Designing a nanobody against a ribonuclease P protein

The target is the ribonuclease P protein component from Candidatus Onthousia.

Target sequence: MNKKYIVKESRVFDEVIESGKKIKNYNFVIFYKEKKDSPTKYGITVPKKVGKAHIRNNLKRKVRAIIRNYNKNYEKNYNCIIIIRNSCLNLSYQELSSSLQYLLDKIK

Starting nanobody, numbered sequentially along the chain: QVQLVESGGALVQPGGSLRLSCAASGFTISKYNPRWYRQAPGKEREWVAGMYIVIDATSYEDSVKGRFTISRDDARNTVYLQMNSLKPEDTAVYYCNVKDSREYWGQGTQVTVSS

All structures and outcomes here are computed predictions, and none has been checked by experiment.

Q: Suppose I53P is introduced into the starting nanobody, our first reference. What happens to its binding?

A: It is predicted to improve. In CDR2, Ile53 only grazes the target's Ser98, and proline makes no lasting contact. Elsewhere, the binder's Asn33 gains a hydrogen bond to the target's Gln101. Proline restricts the backbone, so it may help by steadying the loop. This candidate becomes the reference.

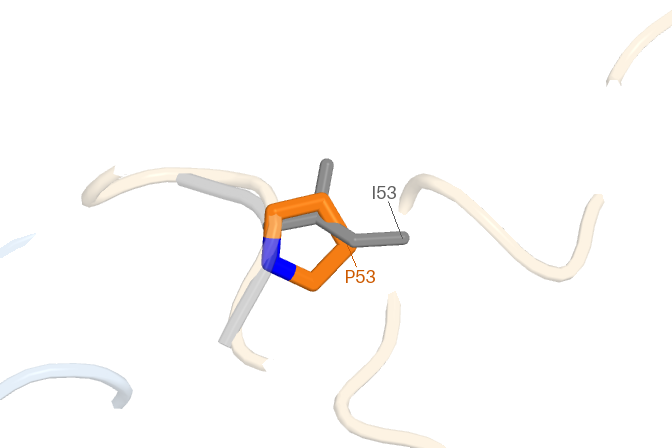
I53P, with the old side chain gray and the new one orange; target residues, blue in close-ups, are too distant to appear here. Throughout, dashed lines are the polar contacts of just the one model drawn; the description keeps to bonds found in a majority of the models.

Q: Does S59I raise, lower or preserve binding?

A: It is expected to lower it. Ser59 in CDR2 rests against the target's Tyr102 and hydrogen-bonds to Lys106. Isoleucine touches both but cannot form that bond, and the binder's Asn33 loses its bond to Gln101. Despite new contacts elsewhere, this position seems to prefer a polar group. The reference stays.

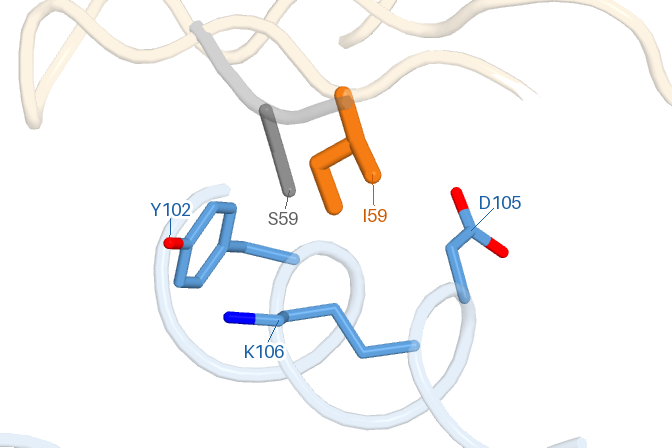
S59I beside the target's Tyr102, Asp105 and Lys106.

Q: I need a binder at least as good as the reference. Does the Y52H candidate clear that bar?

A: No, it is predicted to fall far short. Tyr52 in CDR2 lies against the target's Gln101, Tyr102 and Asp105, and hydrogen-bonds to Asp105. With histidine, no reliable binding arrangement emerges. The shorter side chain probably cannot both fill the space and reach the aspartate, so tyrosine is kept.

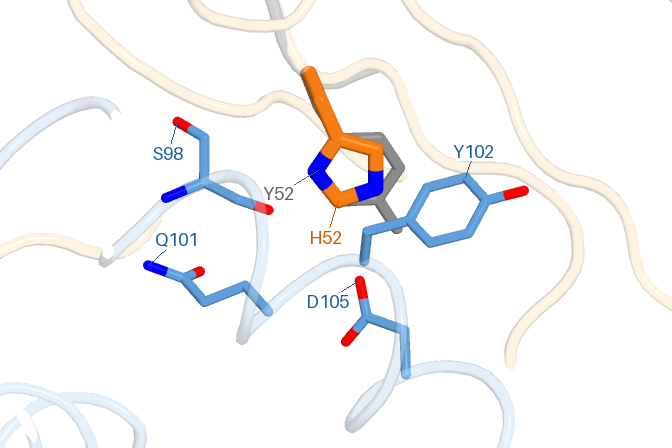
Y52H overlaid on the reference pose, with the target's Ser98, Gln101, Tyr102 and Asp105.

Q: What happens if V54A and S59N are introduced together into CDR2?

A: Binding is predicted to improve. Ala54 sits against the target's Gln94 and Glu95, as valine did. Asn59 trades serine's bond to Lys106 for one to the backbone of Tyr102, and nestles against both residues. The binder's Ile55 now reaches Tyr102 too, while framework residues engage Lys106: Tyr60 through a backbone hydrogen bond, Asp62 through a salt bridge. Neither change can be credited alone, and both join I53P in the new reference.

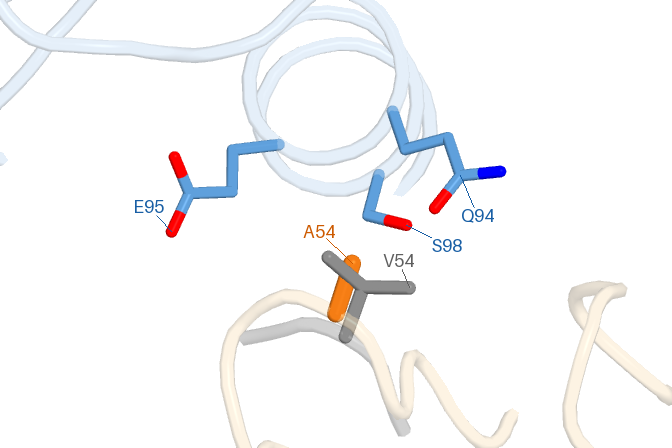
V54A beside the target's Gln94, Glu95 and Ser98.

Q: Is binding raised, lowered or preserved by I29V with N33D, both in CDR1?

A: It is predicted to drop sharply, leaving no dependable model of the complex. Ile29 has no persistent target contact, whereas Asn33 hydrogen-bonds to the target's Ser98 and Gln101. That makes aspartate the likelier cause, though this pair cannot establish it. Neither change is kept.

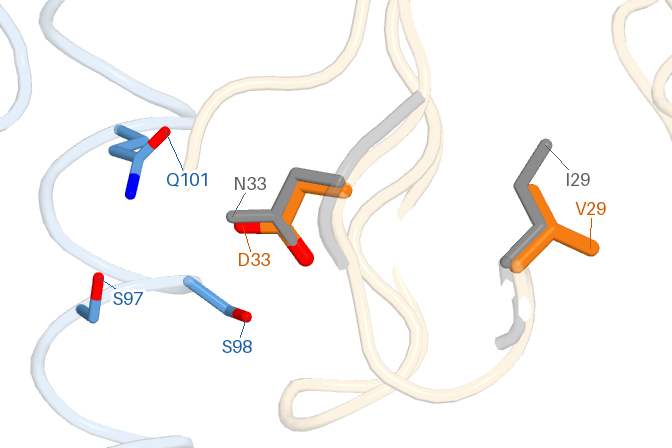
N33D and I29V overlaid on the reference pose, with the target's Ser97, Ser98 and Gln101.

Q: Does a candidate with A54T and N59S at least match the reference?

A: No, its computed binding is much weaker. Thr54 adds hydrogen bonds to the target's Ser98 and the backbone of Gln94, but gives up alanine's contact with Glu95. Restoring Ser59 swaps the bond to Tyr102's backbone for one to Lys106. The binder also loses Ile55's contact with Tyr102 and Asp62's salt bridge to Lys106. Extra hydrogen bonds need not mean a better fit, and Ala54 and Asn59 remain.

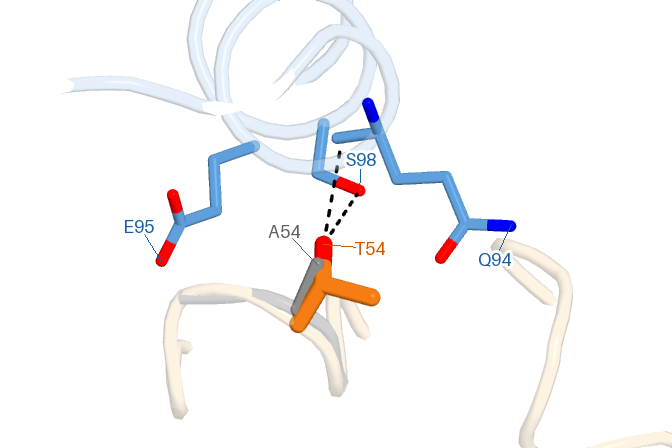
A54T beside the target's Gln94, Glu95 and Ser98.

Q: Suppose CDR3 receives K99F and S101L. How does binding respond?

A: It would probably weaken. Phenylalanine leans on the target's Tyr70 just as Lys99 does, and leucine loses Ser101's faint contact with the target's Asn69. These contacts hardly explain the decline, although two hydrophobic side chains may suit this spot poorly. The reference stands.

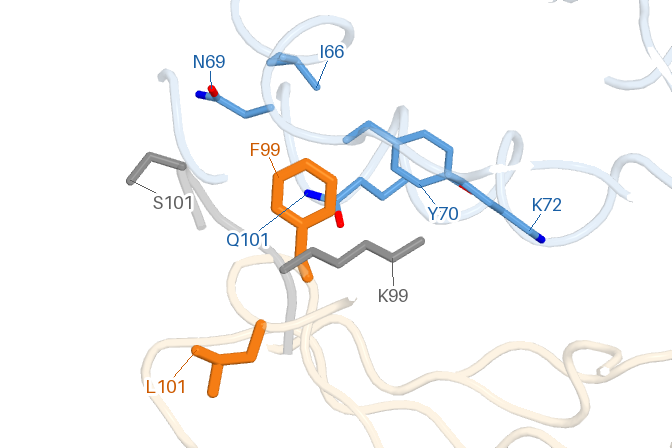
K99F and S101L near the target's Ile66, Asn69, Tyr70, Lys72 and Gln101.

Q: Do Y52N and S101F together raise, lower or preserve binding?

A: They are expected to lower it greatly, and the candidate finds no convincing position on the target. Asparagine lacks the ring and reach with which Tyr52 meets the target's Gln101, Tyr102 and Asp105. The binder's Ser101 only brushes Asn69, so Y52N is the stronger suspect, though it is not isolated. Both are discarded.

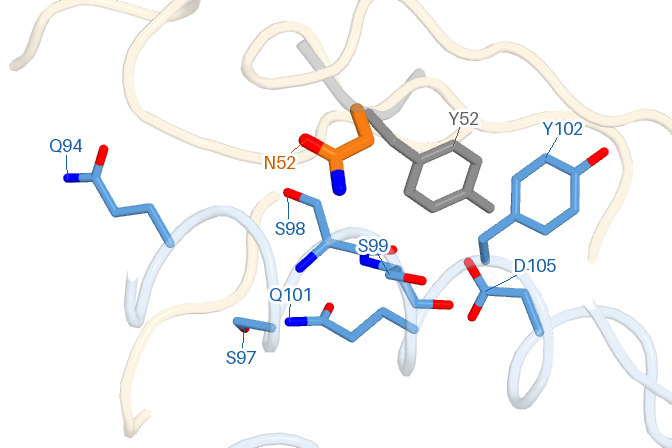
Y52N overlaid on the reference pose, with target residues including Gln101, Tyr102 and Asp105.

Q: Is a candidate carrying only N33D at least as good as the reference?

A: No, it is predicted to be far worse, again with no trustworthy complex. This change is therefore enough to account for the earlier result with I29V. Aspartate has nearly the same shape as asparagine, but it is charged and its side chain cannot donate a hydrogen bond. The target's Ser98 and Gln101 apparently favor the neutral amide, which stays.

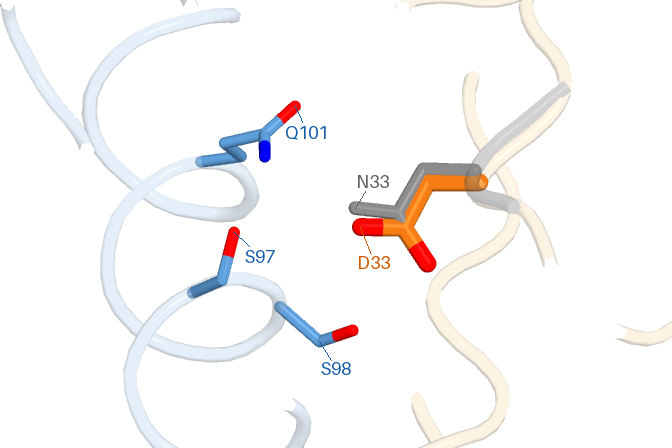
N33D overlaid on the reference pose, with the target's Ser97, Ser98 and Gln101.

Q: What would S101A do to binding?

A: Probably very little. Alanine gives up the CDR3 serine's marginal contact with the target's Asn69, suggesting that the hydroxyl contributes little. With no predicted gain, the reference keeps serine.

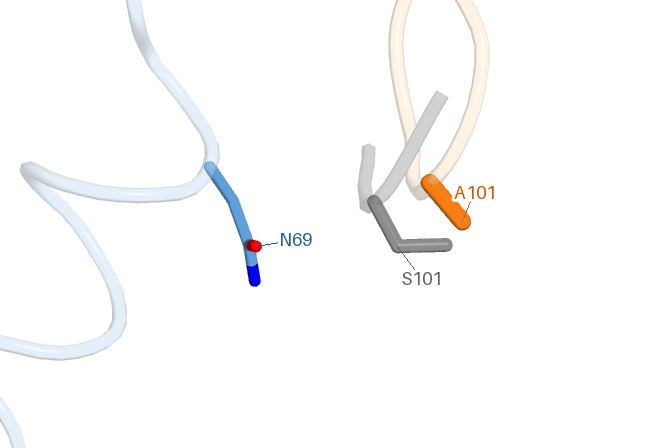
S101A near the target's Asn69.

Q: Is binding raised, lowered or preserved when R35Y is combined with K99E?

A: It is predicted to fall steeply, with no well-defined binding mode. Arg35 in CDR1 hydrogen-bonds to the target's Gln101 and forms a salt bridge with Asp105, while Lys99 touches Tyr70. The changes remove two positive charges and add a negative one, plausibly a poor match for Asp105. Their shares cannot be separated, and neither is adopted.

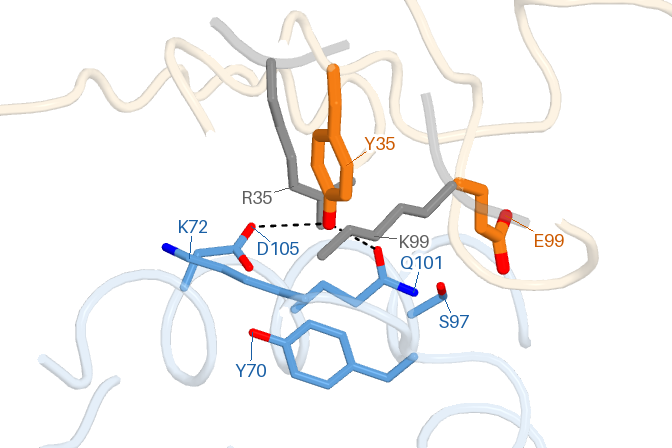
R35Y and K99E with the target's Tyr70, Lys72, Ser97, Gln101 and Asp105.

Q: I want to lose no ground against the reference. Does A57G meet that standard?

A: Yes, it is expected to roughly match it. Ala57 in CDR2 touches the target's Tyr102, and glycine loses that contact. The methyl group seems dispensable, perhaps because the binder's Tyr52, Ile55 and Asn59 also cover Tyr102. The reference is unchanged.

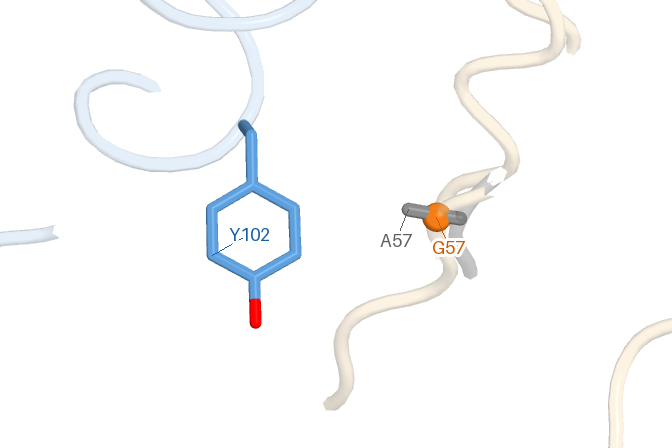
A57G beside the target's Tyr102.

Q: Suppose N59M is introduced. What becomes of binding?

A: It would likely weaken. Methionine touches the target's Tyr102, Asp105 and Lys106 but cannot reproduce asparagine's bond to the Tyr102 backbone. The binder's framework Trp47 also loses contact with Asp105 and Lys106, and Asn33 loses its bond to Gln101. As with isoleucine, hydrophobic bulk seems a poor substitute for a compact polar group, so Asn59 stays.

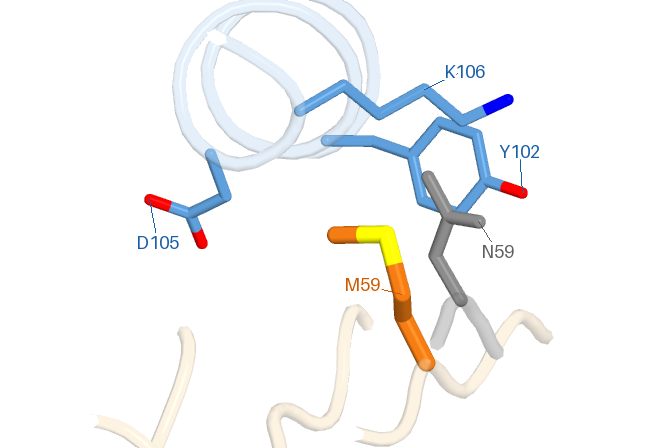
N59M beside the target's Tyr102, Asp105 and Lys106.

Q: Does S101N raise, lower or preserve binding?

A: It is predicted to preserve it. Like serine, asparagine only skims the target's Asn69, and a new contact between the binder's Lys99 and the target's Asn71 brings no clear benefit. This position appears peripheral, and the change is not carried forward.

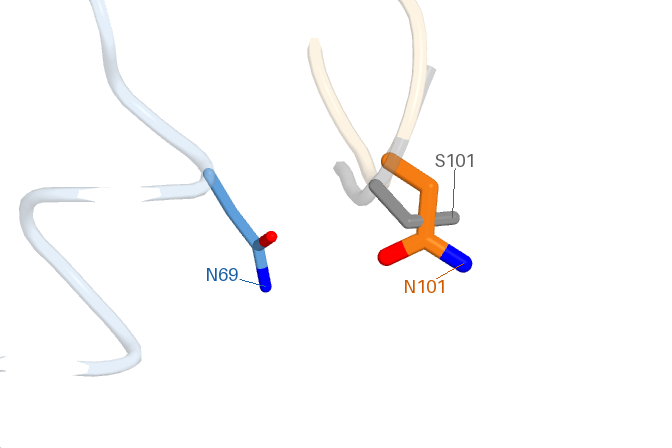
S101N near the target's Asn69.

Q: Does the Y52F candidate equal or surpass the reference?

A: No, its modelled binding falls well short. Phenylalanine still meets the target's Gln101 and Tyr102, and touches Ser98, but loses Asp105. The nanobody shifts, breaking Asn33's bond to Gln101 and Trp47's contacts with Asp105 and Lys106. Only a hydroxyl has been removed, so its bond to Asp105 probably anchors the arrangement. That also fits the results with histidine and asparagine, which lack tyrosine's reach. Tyr52 is retained.

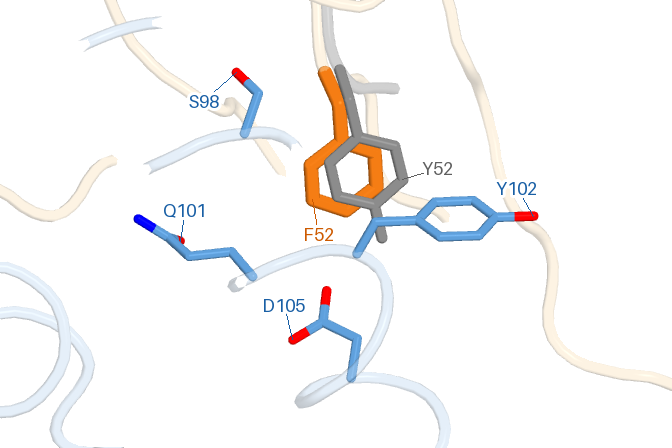
Y52F with the target's Ser98, Gln101, Tyr102 and Asp105.

Q: If N33Y is introduced, what happens to binding?

A: It is expected to weaken. Tyrosine lies against the target's Ser97, Ser98 and Gln101, hydrogen-bonding to Ser97 and the backbone of Ser98. The binder's Tyr52 and Ala54 also gain contacts with Ser98. However, asparagine's bond to Gln101 is gone, and the broader contact apparently does not compensate. The reference keeps Asn33.

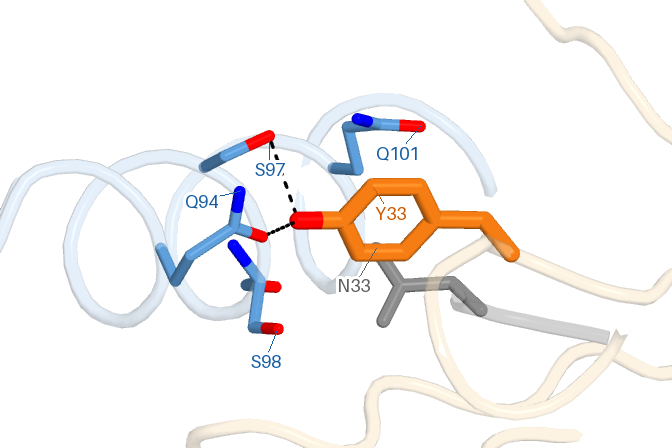
N33Y with the target's Gln94, Ser97, Ser98 and Gln101.

Q: Do R35I and S101G together raise, lower or preserve binding?

A: They are predicted to lower it substantially. Isoleucine scarcely reaches the target's Asp105, forfeiting arginine's salt bridge and its bond to Gln101. The binder's Lys99 pairs with Asp105 instead, but Asn59 loses its bond to Tyr102 and other contacts slip. Glycine grazes the target's Asn69 as serine does, so losing arginine is the likelier cause, though it is not tested alone. Neither change is kept.

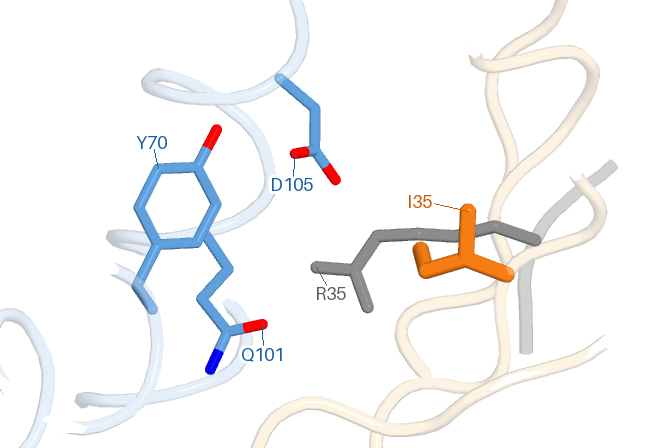
R35I with the target's Tyr70, Gln101 and Asp105.

Q: I need to match or beat the reference. Does N33G with R35F do so?

A: No, it is predicted to fall far below, with no credible placement on the target. Glycine removes Asn33's hydrogen bonds to the target's Ser98 and Gln101, and phenylalanine offers neither Arg35's bond to Gln101 nor its charge for Asp105. Either loss could be responsible, and the reference stands.

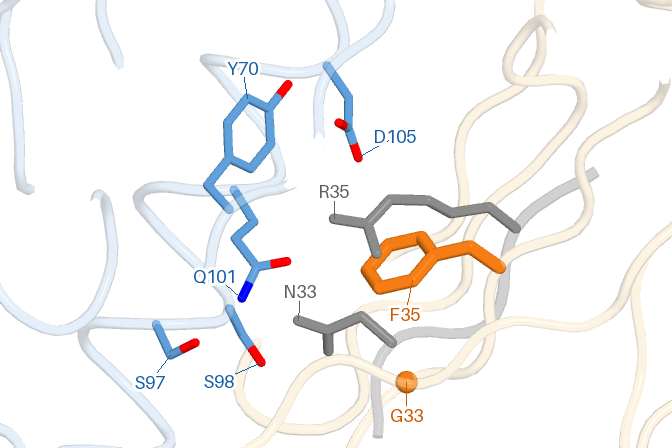
R35F and N33G with the target's Tyr70, Ser97, Ser98, Gln101 and Asp105.

The best design overall carries I53P, V54A and S59N. It is predicted to bind far better than the starting nanobody, with moderate confidence in the modelled interface.

Final sequence: QVQLVESGGALVQPGGSLRLSCAASGFTISKYNPRWYRQAPGKEREWVAGMYPAIDATNYEDSVKGRFTISRDDARNTVYLQMNSLKPEDTAVYYCNVKDSREYWGQGTQVTVSS

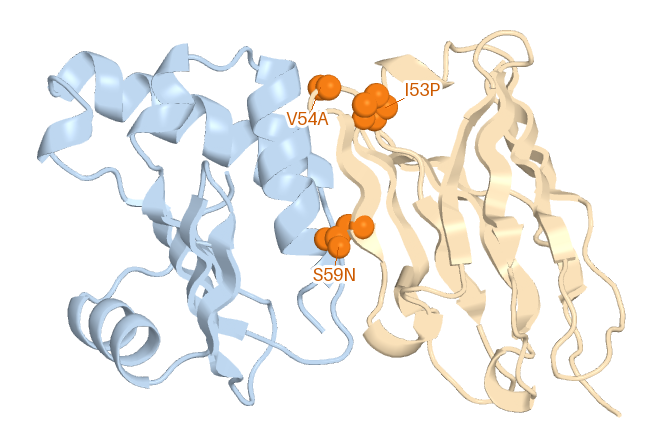
The final complex, with the target pale blue, the binder pale orange and side chains that differ from the start shown as orange spheres.

The predictions favor a binder that meets the target's helical surface from Gln94 to Lys106 with well-placed polar groups. They favor tyrosine at binder position 52, with its hydroxyl on the target's Asp105, and a neutral asparagine at 33 for Ser98 and Gln101. Arginine at 35 suits Gln101 and Asp105, although it is only ever replaced alongside another change. In CDR2, proline at 53 and the pairing of a small alanine at 54 with asparagine at 59 are preferred. Ile55 covers Tyr102, while Trp47, Tyr60 and Asp62 support the interface around Lys106.

Binder positions 57 and 101 tolerate the modest single changes tried, without benefit. The predictions argue against shortening Tyr52 or removing its hydroxyl, placing a negative charge or a bulky ring at 33, putting hydrophobic side chains at 59, and giving up the positive charge at 35.